Designing a minibinder against the Enterococcus regulator MGA

The target is the M protein trans-acting positive regulator (MGA) from Enterococcus, or possibly one domain of it. Its sequence is: MTLSKLSETLFLSETSIRRIILKINTYFKSKKLPISIHLTTKPKIIGDEIFIRHFFCSMFRELYPPQHLPHFEHLFEILKRYYEKSNSATDISTYKLILNSYYFYISLIRIGHHHLVEVSPTENCSTTSIFFDLLQKNTVLCSIIEKNYQCKITRAAIQDIIQSGIYLFENRADNHKKNEWDQLHTLAQRFYTQLNIIAPLSTEEKQQLQDFLHFNQELQSFKTTYIEILSDLLIKHSPKLLVAYDTAIEEAGLTNIKKNHFLYEELLLELITLSPQLLATLFPHKAHFSILIISYQEERILSFYKQLLLKKLPALHSIDTYKGNIFKLDYQEINQYDLILTDIELNKSRITTQMLKISKVPISSFWNNLEEILYT

The site is mostly helical. It offers hydrophobic side chains such as L10, I20, Y27, F55 and M59, charged ones such as R19, K23 and E62, and loops carrying Y64, P70 and F222.

The starting binder has 68 residues, with an N-terminal loop and two helices: MFSFFGLSSSEAEELLEEFAAALREAIDKLFKLDDDDDDDDDDDYDDLIWKALYNLIAVIIILDWLDQ

Modelled complex:
């Protein structure tokens, strides 16, 4: 694949593509990330192999679901069996198994293309043997992997993956991290309390937060898809969420979280998603939102306006036009609707329903105000 | 390095178009930031760089697959 092919596909000049690659490489240098895009006849990523493997894992998790990756299911099952053999009392979540499966998938591809990590010949030998034995029992998967990568699955290859794989082989018993776990639990408890969620953290919730921080401490500056979701939440609820979050960080003494922008946002999203009560508050719903149009305009114009609203709104809303005498309004009927769209003056002392003014042609500010009312 | 990516040709072309569109959008915004001397948008700059990076690499992967 060439720069000319990229240019044709993207509808961008080769100069523009070179310019964006330069910006990306300049960004990597400014953040002291051990990676760059080398542009010769084909663009390729060069740098620290462990960092490159984590980069591809993050990118593949964002862009390529497991069902689009051939043989991913087989790696998942082997990892599941490995954990069952090694951790008789510990249940590993499907999510952690998927993360480890991406690392294994990417690592096999990298090893097959001769991108190796330096390994200790003596470390993790028992773990390597267990996993190697599990792979040898699945001769179909071994054959497929060896055929596709033109390499043999050796103990050395498995040792490479295990020693470089932070997801699989992290040390669980680290006493100096106990203070970090206590601080993290304090952060979460303070955050929820400020948002009027007063239940204590369960043992399962505490463990989920520890697992989150444990896995994310090994990652540096990787972007996730959650940023767009969080931005939407922050736009609608930002002052309360950010004040509570920043206050909780300071009270817990975990100010280093603010130094890593992606960890800062990832932890906030984790805290929000951990609490169904908080999620329900941020995503209020009304399955059907009843709207009444009260106007003196011609029925033709109201019919057009109603169709324009129906085109722009989810099908879960009902839209009626007021059929009564606009000079003798029935406020009991009007007040049974969730929202009134009107171009006339109504007696505000008799209205309990929210109102929005309309004109003949809605402008962007009208649509923004309407969406805010419907989804808050 | 991407020779066994398991998509049908129509699935690959749909993803390619999606990634290409996202990349063009990110590039347009990044180039507009070059014309502005406002440094207050560091978080937006980081976000746009990573969007461009992910979608560029994704386009390259799909194109290498389609050439097989």
């Amino acid at each position: 694949m060439t720069l000319s092919k990229l240019s044709e596909t993207l509808f961008l000049s080769e100069t523009s593509i070179r310019r964006i690659i330069l910006k990306i490489n300049t960004y990597f240098k400014s953040k002291k990330l051990p990676i760059s895009i080398h542009l010769t006849t084909k663009p390729k990523i060069i740098g620290d192999e462990i960092f490159i493997r984590h980069f591809f894992c993050s990118m593949f998790r964002e862009l390529y679901p497991p069902q689009h990756l051939p043989h991913f299911e087989h790696l998942f099952e082997i990892l599941k069996r490995y954990y069952e053999k090694s951790n008789s009392a510990t249940d590993i979540s499907t999510y952690k198994l998927i993360l480890n499966s991406y690392y294994f998938y990417i690592s096999l591809i990298r090893i097959g293309h001769h991108h190796l990590v330096e390994v200790s010949p003596t470390e993790n030998c028992s773990t390597t043997s267990i996993f190697f034995d599990l792979l040898q029992k699945n001769t179909v998967l071994c054959s497929i992997i060896e055929k596709n990568y033109q390499c043999k699955i050796t103990r050395a290859a498995i040792q490479d993956i295990i020693q470089s794989g932070i997801y699989l082989f992290e040390n669980r018993a680290d006493n100096h991290k106990k203070n970090e776990w206590d601080q993290l639990h304090t952060l979460a408890q303070r955050f929820y309390t400020q948002l009027n969620i007063i239940a204590p953290l369960s043992t399962e919730e505490k463990q989920q937060l520890q697992d989150f921080l444990h896995f994310n401490q090994e990652l540096q500056s990787f972007k996730t898809t959650y940023i767009e979701i969080l931005s939407d939440l922050l736009i609608k609820h930002s002052p309360k969420l950010l004040v509570a979050y920043d206050t909780a960080i300071e009270e817990a003494g975990l100010t280093n979280i603010k130094k890593n922008h992606f960890l800062y946002e990832e932890l906030l999203l984790e805290l929000i998603t951990l609490s169904p009560q908080l999620l329900a508050t941020l995503f209020p719903h009304k399955a059907h939102f009843s709207i009444l149009i009260i106007s003196y305009q011609e029925e033709r114009i109201l019919s057009f306006y109603k169709q324009l609203l129906l085109k722009k709104l989810p099908a879960l809303h009902s839209i009626d036009t007021y059929k009564g005498n606009i000079f003798k309004l029935d406020y009991q009927e009007i007040n049974q609707y969730d929202l009134i769209l009107t171009d006339i003056e109504l007696n505000k002392s008799r209205i309990t329903t929210q109102m929005l003014k309309i004109s003949k042609v809605p402008i962007s500010s009208f649509w923004n105000n309407l969406e805010e009312i419907l989804y808050t | 390095m991407f020779s066994f990516f398991g998509l049908s040709s129509s699935e690959a072309e749909e993803l390619l178009e999606e990634f290409a569109a996202a990349l063009r959008e990110a590039i347009d915004k990044l180039f507009k930031l070059d014309d502005d001397d406002d440094d207050d948008d560091d978080d937006d700059y980081d976000d746009l760089i990573w969007k461009a990076l992910y979608n560029l690499i994704a386009v390259i992967i799909i194109l290498d697959w389609l050439d097989q």

Every structure here is predicted, and every effect comes from comparing modelled interfaces rather than from measurement. Each mutant is built on, and judged against, the best design so far, called the reference.

We begin with W50->Y in the binder's second helix. The tryptophan hydrogen-bonds to target Y27 and lies against F55, S221, F222, K223 and F262. Predicted binding is reduced, and the swap is dropped. Tyrosine keeps the hydrogen bond and adds one to the backbone of target K223, but loses F55, S221 and F262. Its smaller ring probably fills this pocket less well.

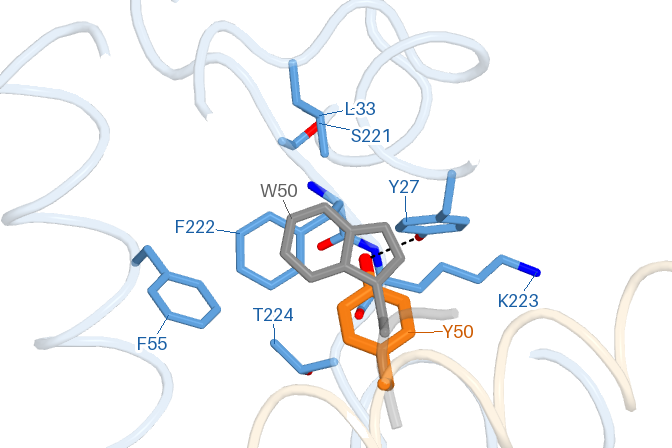
W50->Y beside target Y27, F55, F222 and K223, with the old side chain gray, the new one orange and target residues blue. Throughout, dashed lines are the polar contacts of just the one model drawn; the text counts only contacts that most of the models share.

F31->R replaces a first-helix ring that rests on target S16, R19 and K23. Predicted binding is essentially unchanged, so the reference stays. Arginine finds no stable partner, and binder D34 loses its salt bridge to target R19, which suggests that these contacts contribute little.

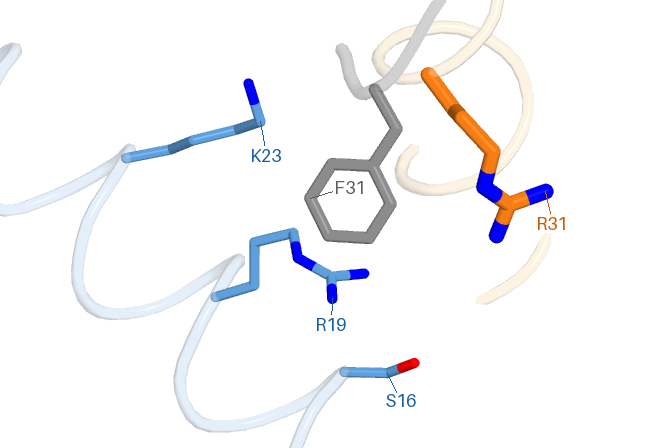
F31->R near target S16, R19 and K23.

In L23->M/D47->E, the first-helix leucine touches target L10, and the second-helix aspartate forms a salt bridge with target K223. Computed binding goes down sharply, and the pair is discarded. Both contacts survive, but the longer glutamate comes close to target E228 and E265. Charge repulsion is plausible, although the methionine may share the blame.

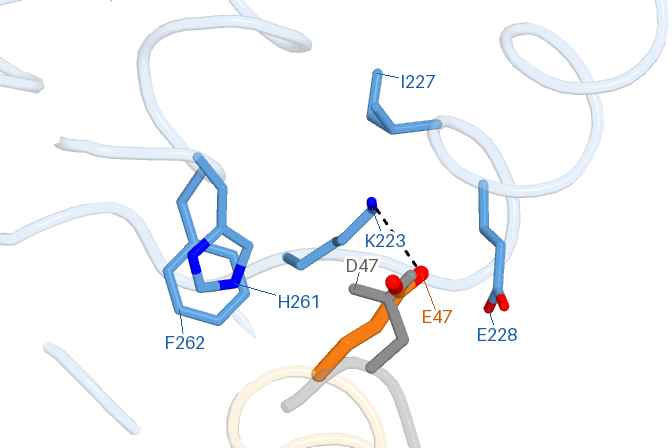
D47->E near target K223, E228 and F262.

L16->Q/K51->Y changes a first-helix leucine lying against target T9 and a second-helix lysine with no consistent contact. This mutant is predicted to diminish binding greatly and is set aside. It cannot be placed reliably on the target, so the contacts offer no explanation.

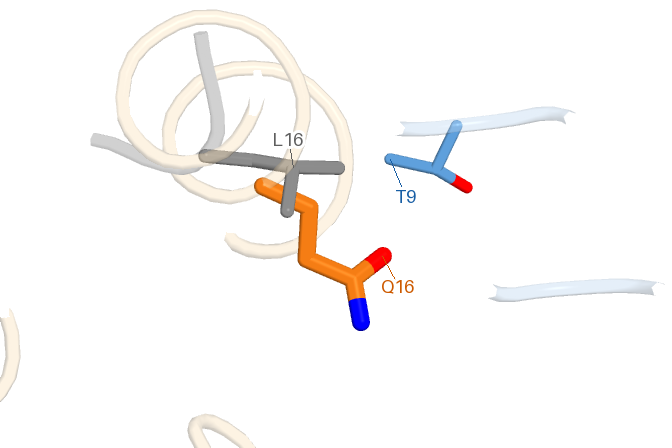
L16->Q beside target T9, with the mutant laid onto the reference's pose.

I57->V shortens a second-helix side chain nestled among target I45, F55 and M59. Computed binding holds about level, and isoleucine stays. Valine reaches the same partners, so this hydrophobic patch seems to tolerate one carbon fewer.

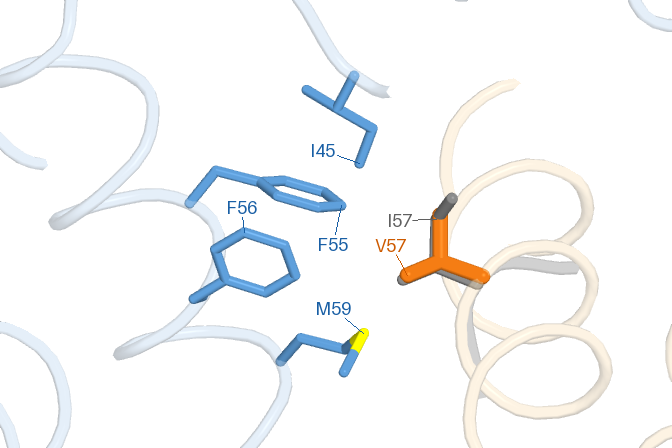
I57->V among target I45, F55, F56 and M59.

M1->S/D47->N alters the binder's first residue, which makes a backbone hydrogen bond with target H113, and the aspartate paired with target K223. Predicted binding is about the same, and neither swap is kept. Serine only grazes target I109 and H113, while asparagine touches K223 without a salt bridge. That bridge appears dispensable.

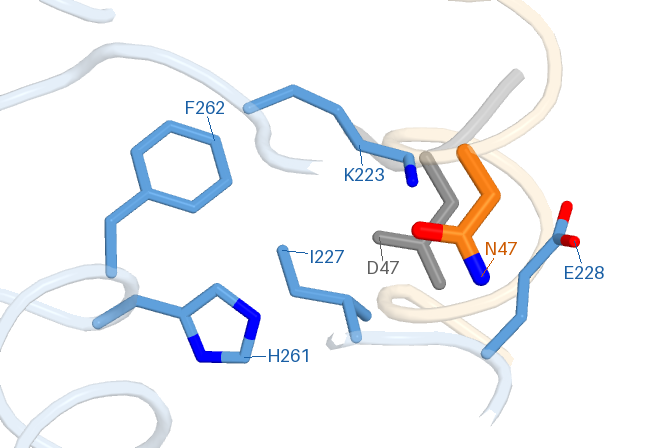
D47->N near target K223, E228 and F262.

I27->F enlarges a first-helix residue that meets target I20. Predicted binding is greatly reduced, leaving the reference in place. The ring reaches target L12 and S16 as well as I20, but binder M1 loses its bond to target H113, and binder W50 parts from target K223. The added bulk may shift the whole binder.

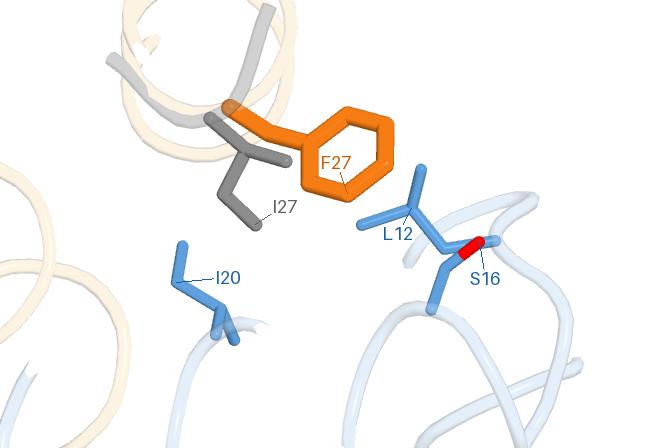
I27->F against target L12, S16 and I20.

G6->N adds a side chain in the N-terminal loop, where glycine only brushes target H68 and P70. Computed binding goes up, and this mutant becomes the reference. Asparagine settles against both residues and forms a backbone-to-backbone hydrogen bond with H68. Being less flexible than glycine, it may steady the loop, apparently outweighing lost salt bridges to target K223 and K5.

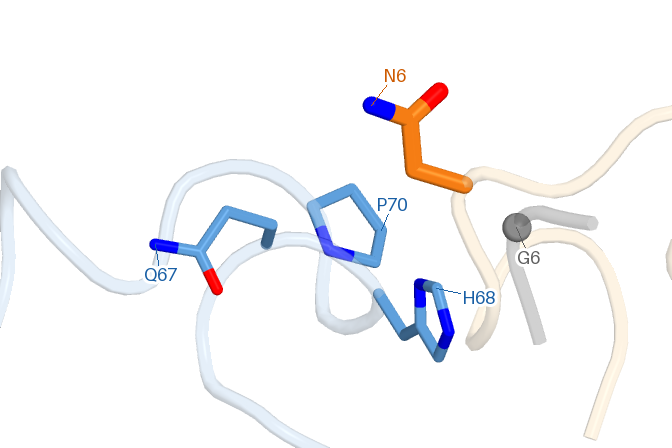
G6->N beside target Q67, H68 and P70.

I49->A/Y54->N shrinks two second-helix residues. The isoleucine lies against target K23 and Y27, while the tyrosine contacts target F55, M59 and E62 and hydrogen-bonds to S58. Computed binding falls steeply, and the mutant is dropped. Its placement on the target is uncertain. Lost hydrophobic surface is a likely cause, but the two swaps cannot be separated.

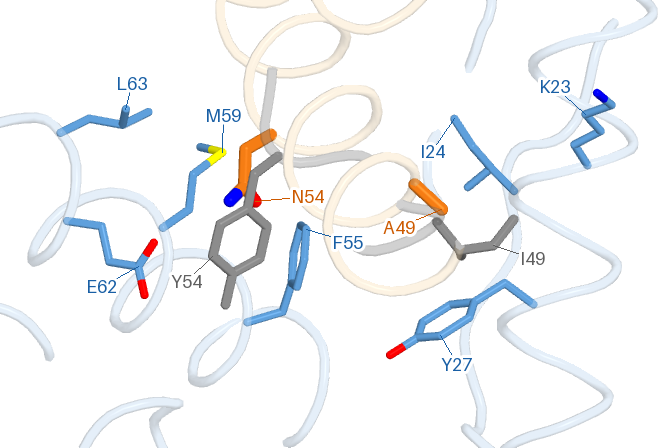
I49->A/Y54->N near target K23, Y27, F55, M59 and E62.

A52->R puts a long, charged side chain where a second-helix alanine touches target I20. The swap is predicted to diminish binding severely, so alanine stays. No dependable arrangement of the complex emerges, perhaps because arginine cannot fit against this nonpolar spot.

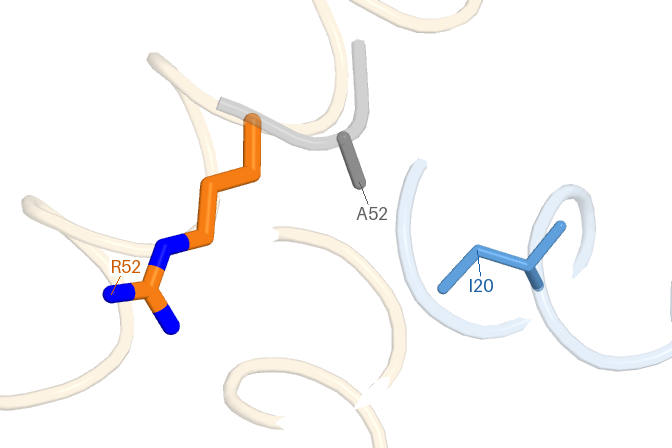
A52->R beside target I20, with the mutant laid onto the reference's pose.

W50->Y returns, now on the reference carrying N6, where the tryptophan hydrogen-bonds to target Y27 and touches F55, F222 and F262. Predicted binding is again reduced, and tryptophan stays. Tyrosine retains only F222 and F262. It loses target F55 in both backgrounds, supporting the idea that this pocket needs the larger ring.

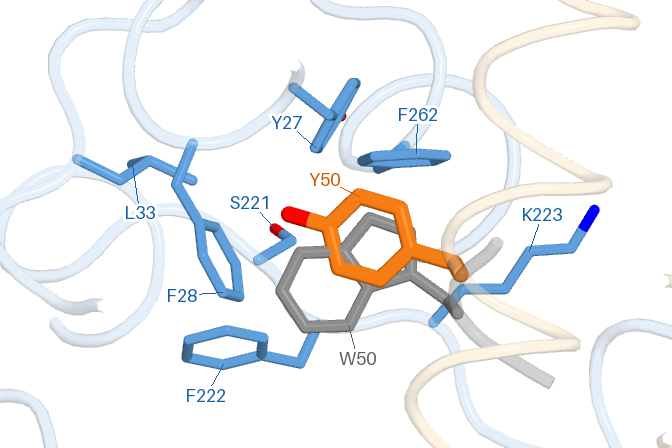
W50->Y among target Y27, F222, K223 and F262.

F19->V removes a first-helix ring that sits on target L63 and Y64. Computed binding goes down, and the swap is not kept. Valine scarcely reaches target L63 and loses Y64, so it is probably too short to span the gap.

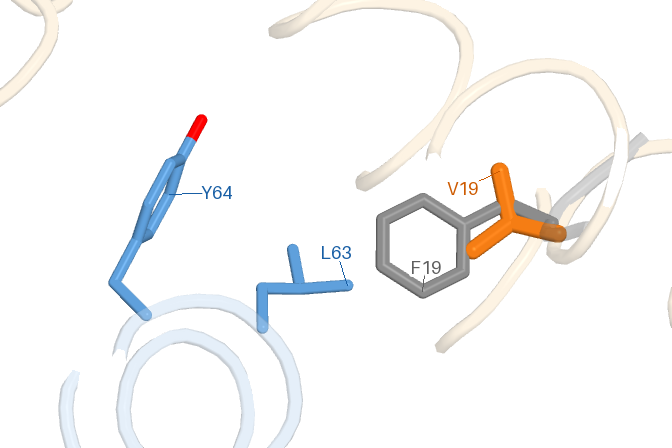
F19->V beside target L63 and Y64.

Y54->K replaces the tyrosine that contacts target F55, M59 and E62 and hydrogen-bonds to S58. Predicted binding is roughly unchanged, and the reference stands. Lysine still lies along F55 and M59 and forms a salt bridge with E62. Its long carbon chain and charged tip seem to compensate for the ring.

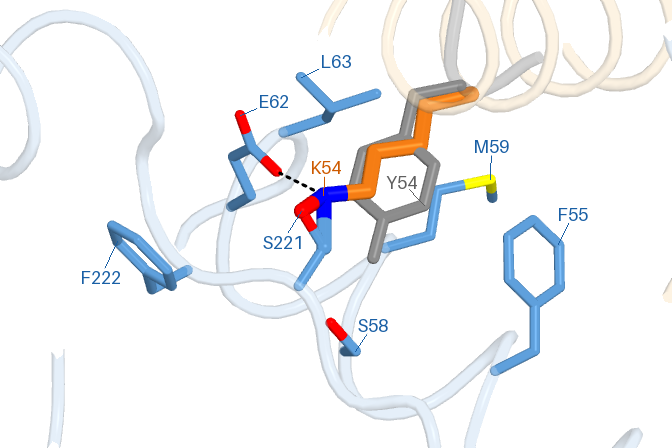
Y54->K near target F55, S58, M59 and E62.

F2->I/F19->H changes a loop phenylalanine with no stable contact in the reference, and the first-helix ring on target L63 and Y64. Predicted binding is improved, making this the new reference. Isoleucine tucks against target G112, H113, Y149 and Q150, while binder S3 and F4 gain backbone hydrogen bonds with target N148 and Y105. Histidine keeps the old ring's partners and adds a hydrogen bond to Y64. Either swap, or both, could account for the gain.

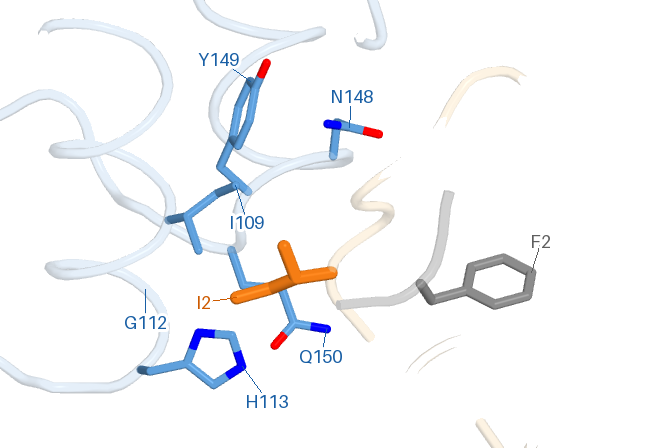
F2->I among target G112, H113, Y149 and Q150.

In F4->V/I27->A, the loop phenylalanine touches target I109 and H113 and makes a backbone hydrogen bond with Y105, while the isoleucine meets target I20. Computed binding hardly moves, and the pair is not adopted. Valine keeps the hydrogen bond but now touches target P70 and Y149, and alanine still reaches I20. Smaller residues seem tolerated, though opposing effects could be cancelling.

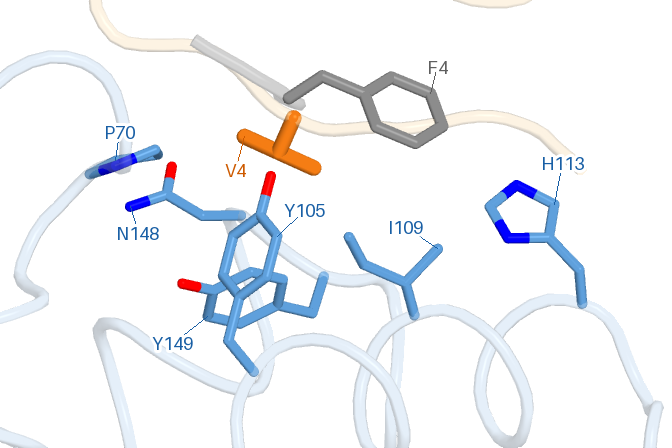
F4->V near target P70, Y105, I109, H113 and Y149.

A20->W/W50->D changes a first-helix alanine that skims target L10, and the tryptophan held among target Y27, F55, F222, K223 and F262. Computed binding goes far down, and the mutant is discarded. The new tryptophan touches target L10 and F11 and hydrogen-bonds to the backbone of T9 and L10. Aspartate still hydrogen-bonds to Y27 and touches K223, but gives up the aromatic packing. That loss fits the W50->Y results, though position 20 may also contribute.

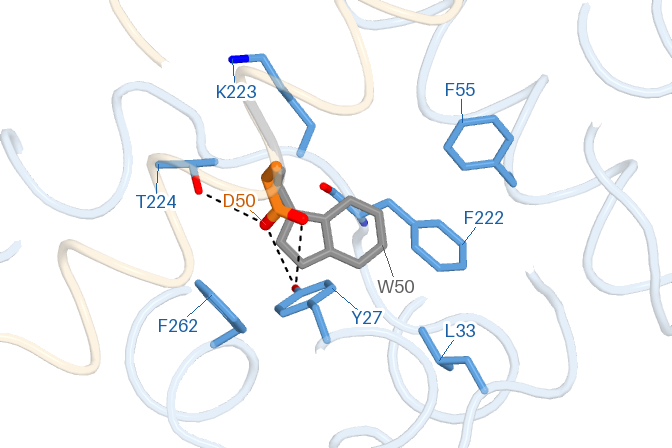
W50->D among target Y27, F55, F222, K223 and F262.

The best design overall carries F2->I/G6->N/F19->H. Its predicted binding is improved over the start, and its interface is modelled with confidence: MISFFNLSSSEAEELLEEHAAALREAIDKLFKLDDDDDDDDDDDYDDLIWKALYNLIAVIIILDWLDQ

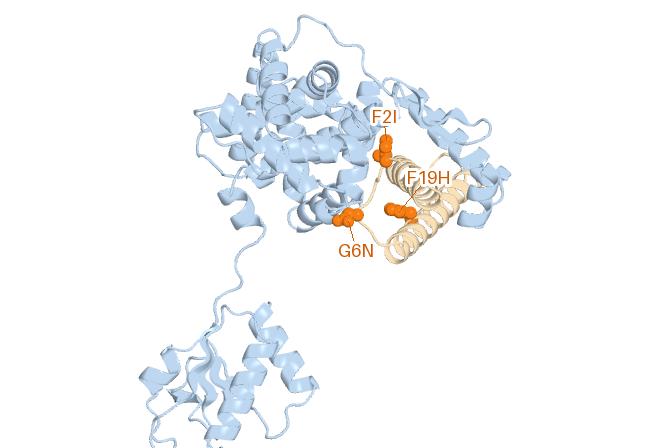
The final complex, with the target pale blue, the binder pale orange and the side chains that differ from the start as orange spheres.

Against this target, the predictions favor a hydrophobic face on the binder's second helix, with tryptophan at position 50 among target Y27, F55, F222 and F262. Nearby, they favor alanine over arginine at 52, and accept isoleucine or valine at 57 and tyrosine or lysine at 54, all four of which cover target F55 and M59. On the first helix, they favor a ring at 19, phenylalanine or histidine, that reaches target L63 and Y64. In the binder's loop, they favor asparagine at 6 against target H68 and P70, and isoleucine at 2, tested only alongside H19.

The binder's F31 contacts and D47 salt bridge appear optional. The predictions argue against shrinking positions 19 or 50 to valine and tyrosine respectively, and against adding bulk at 27 or 52, opposite target I20. Less certainly, because these swaps came in pairs, they disfavor glutamate at 47 near target E228 and the removal of hydrophobic surface at binder positions 16, 49 and 54.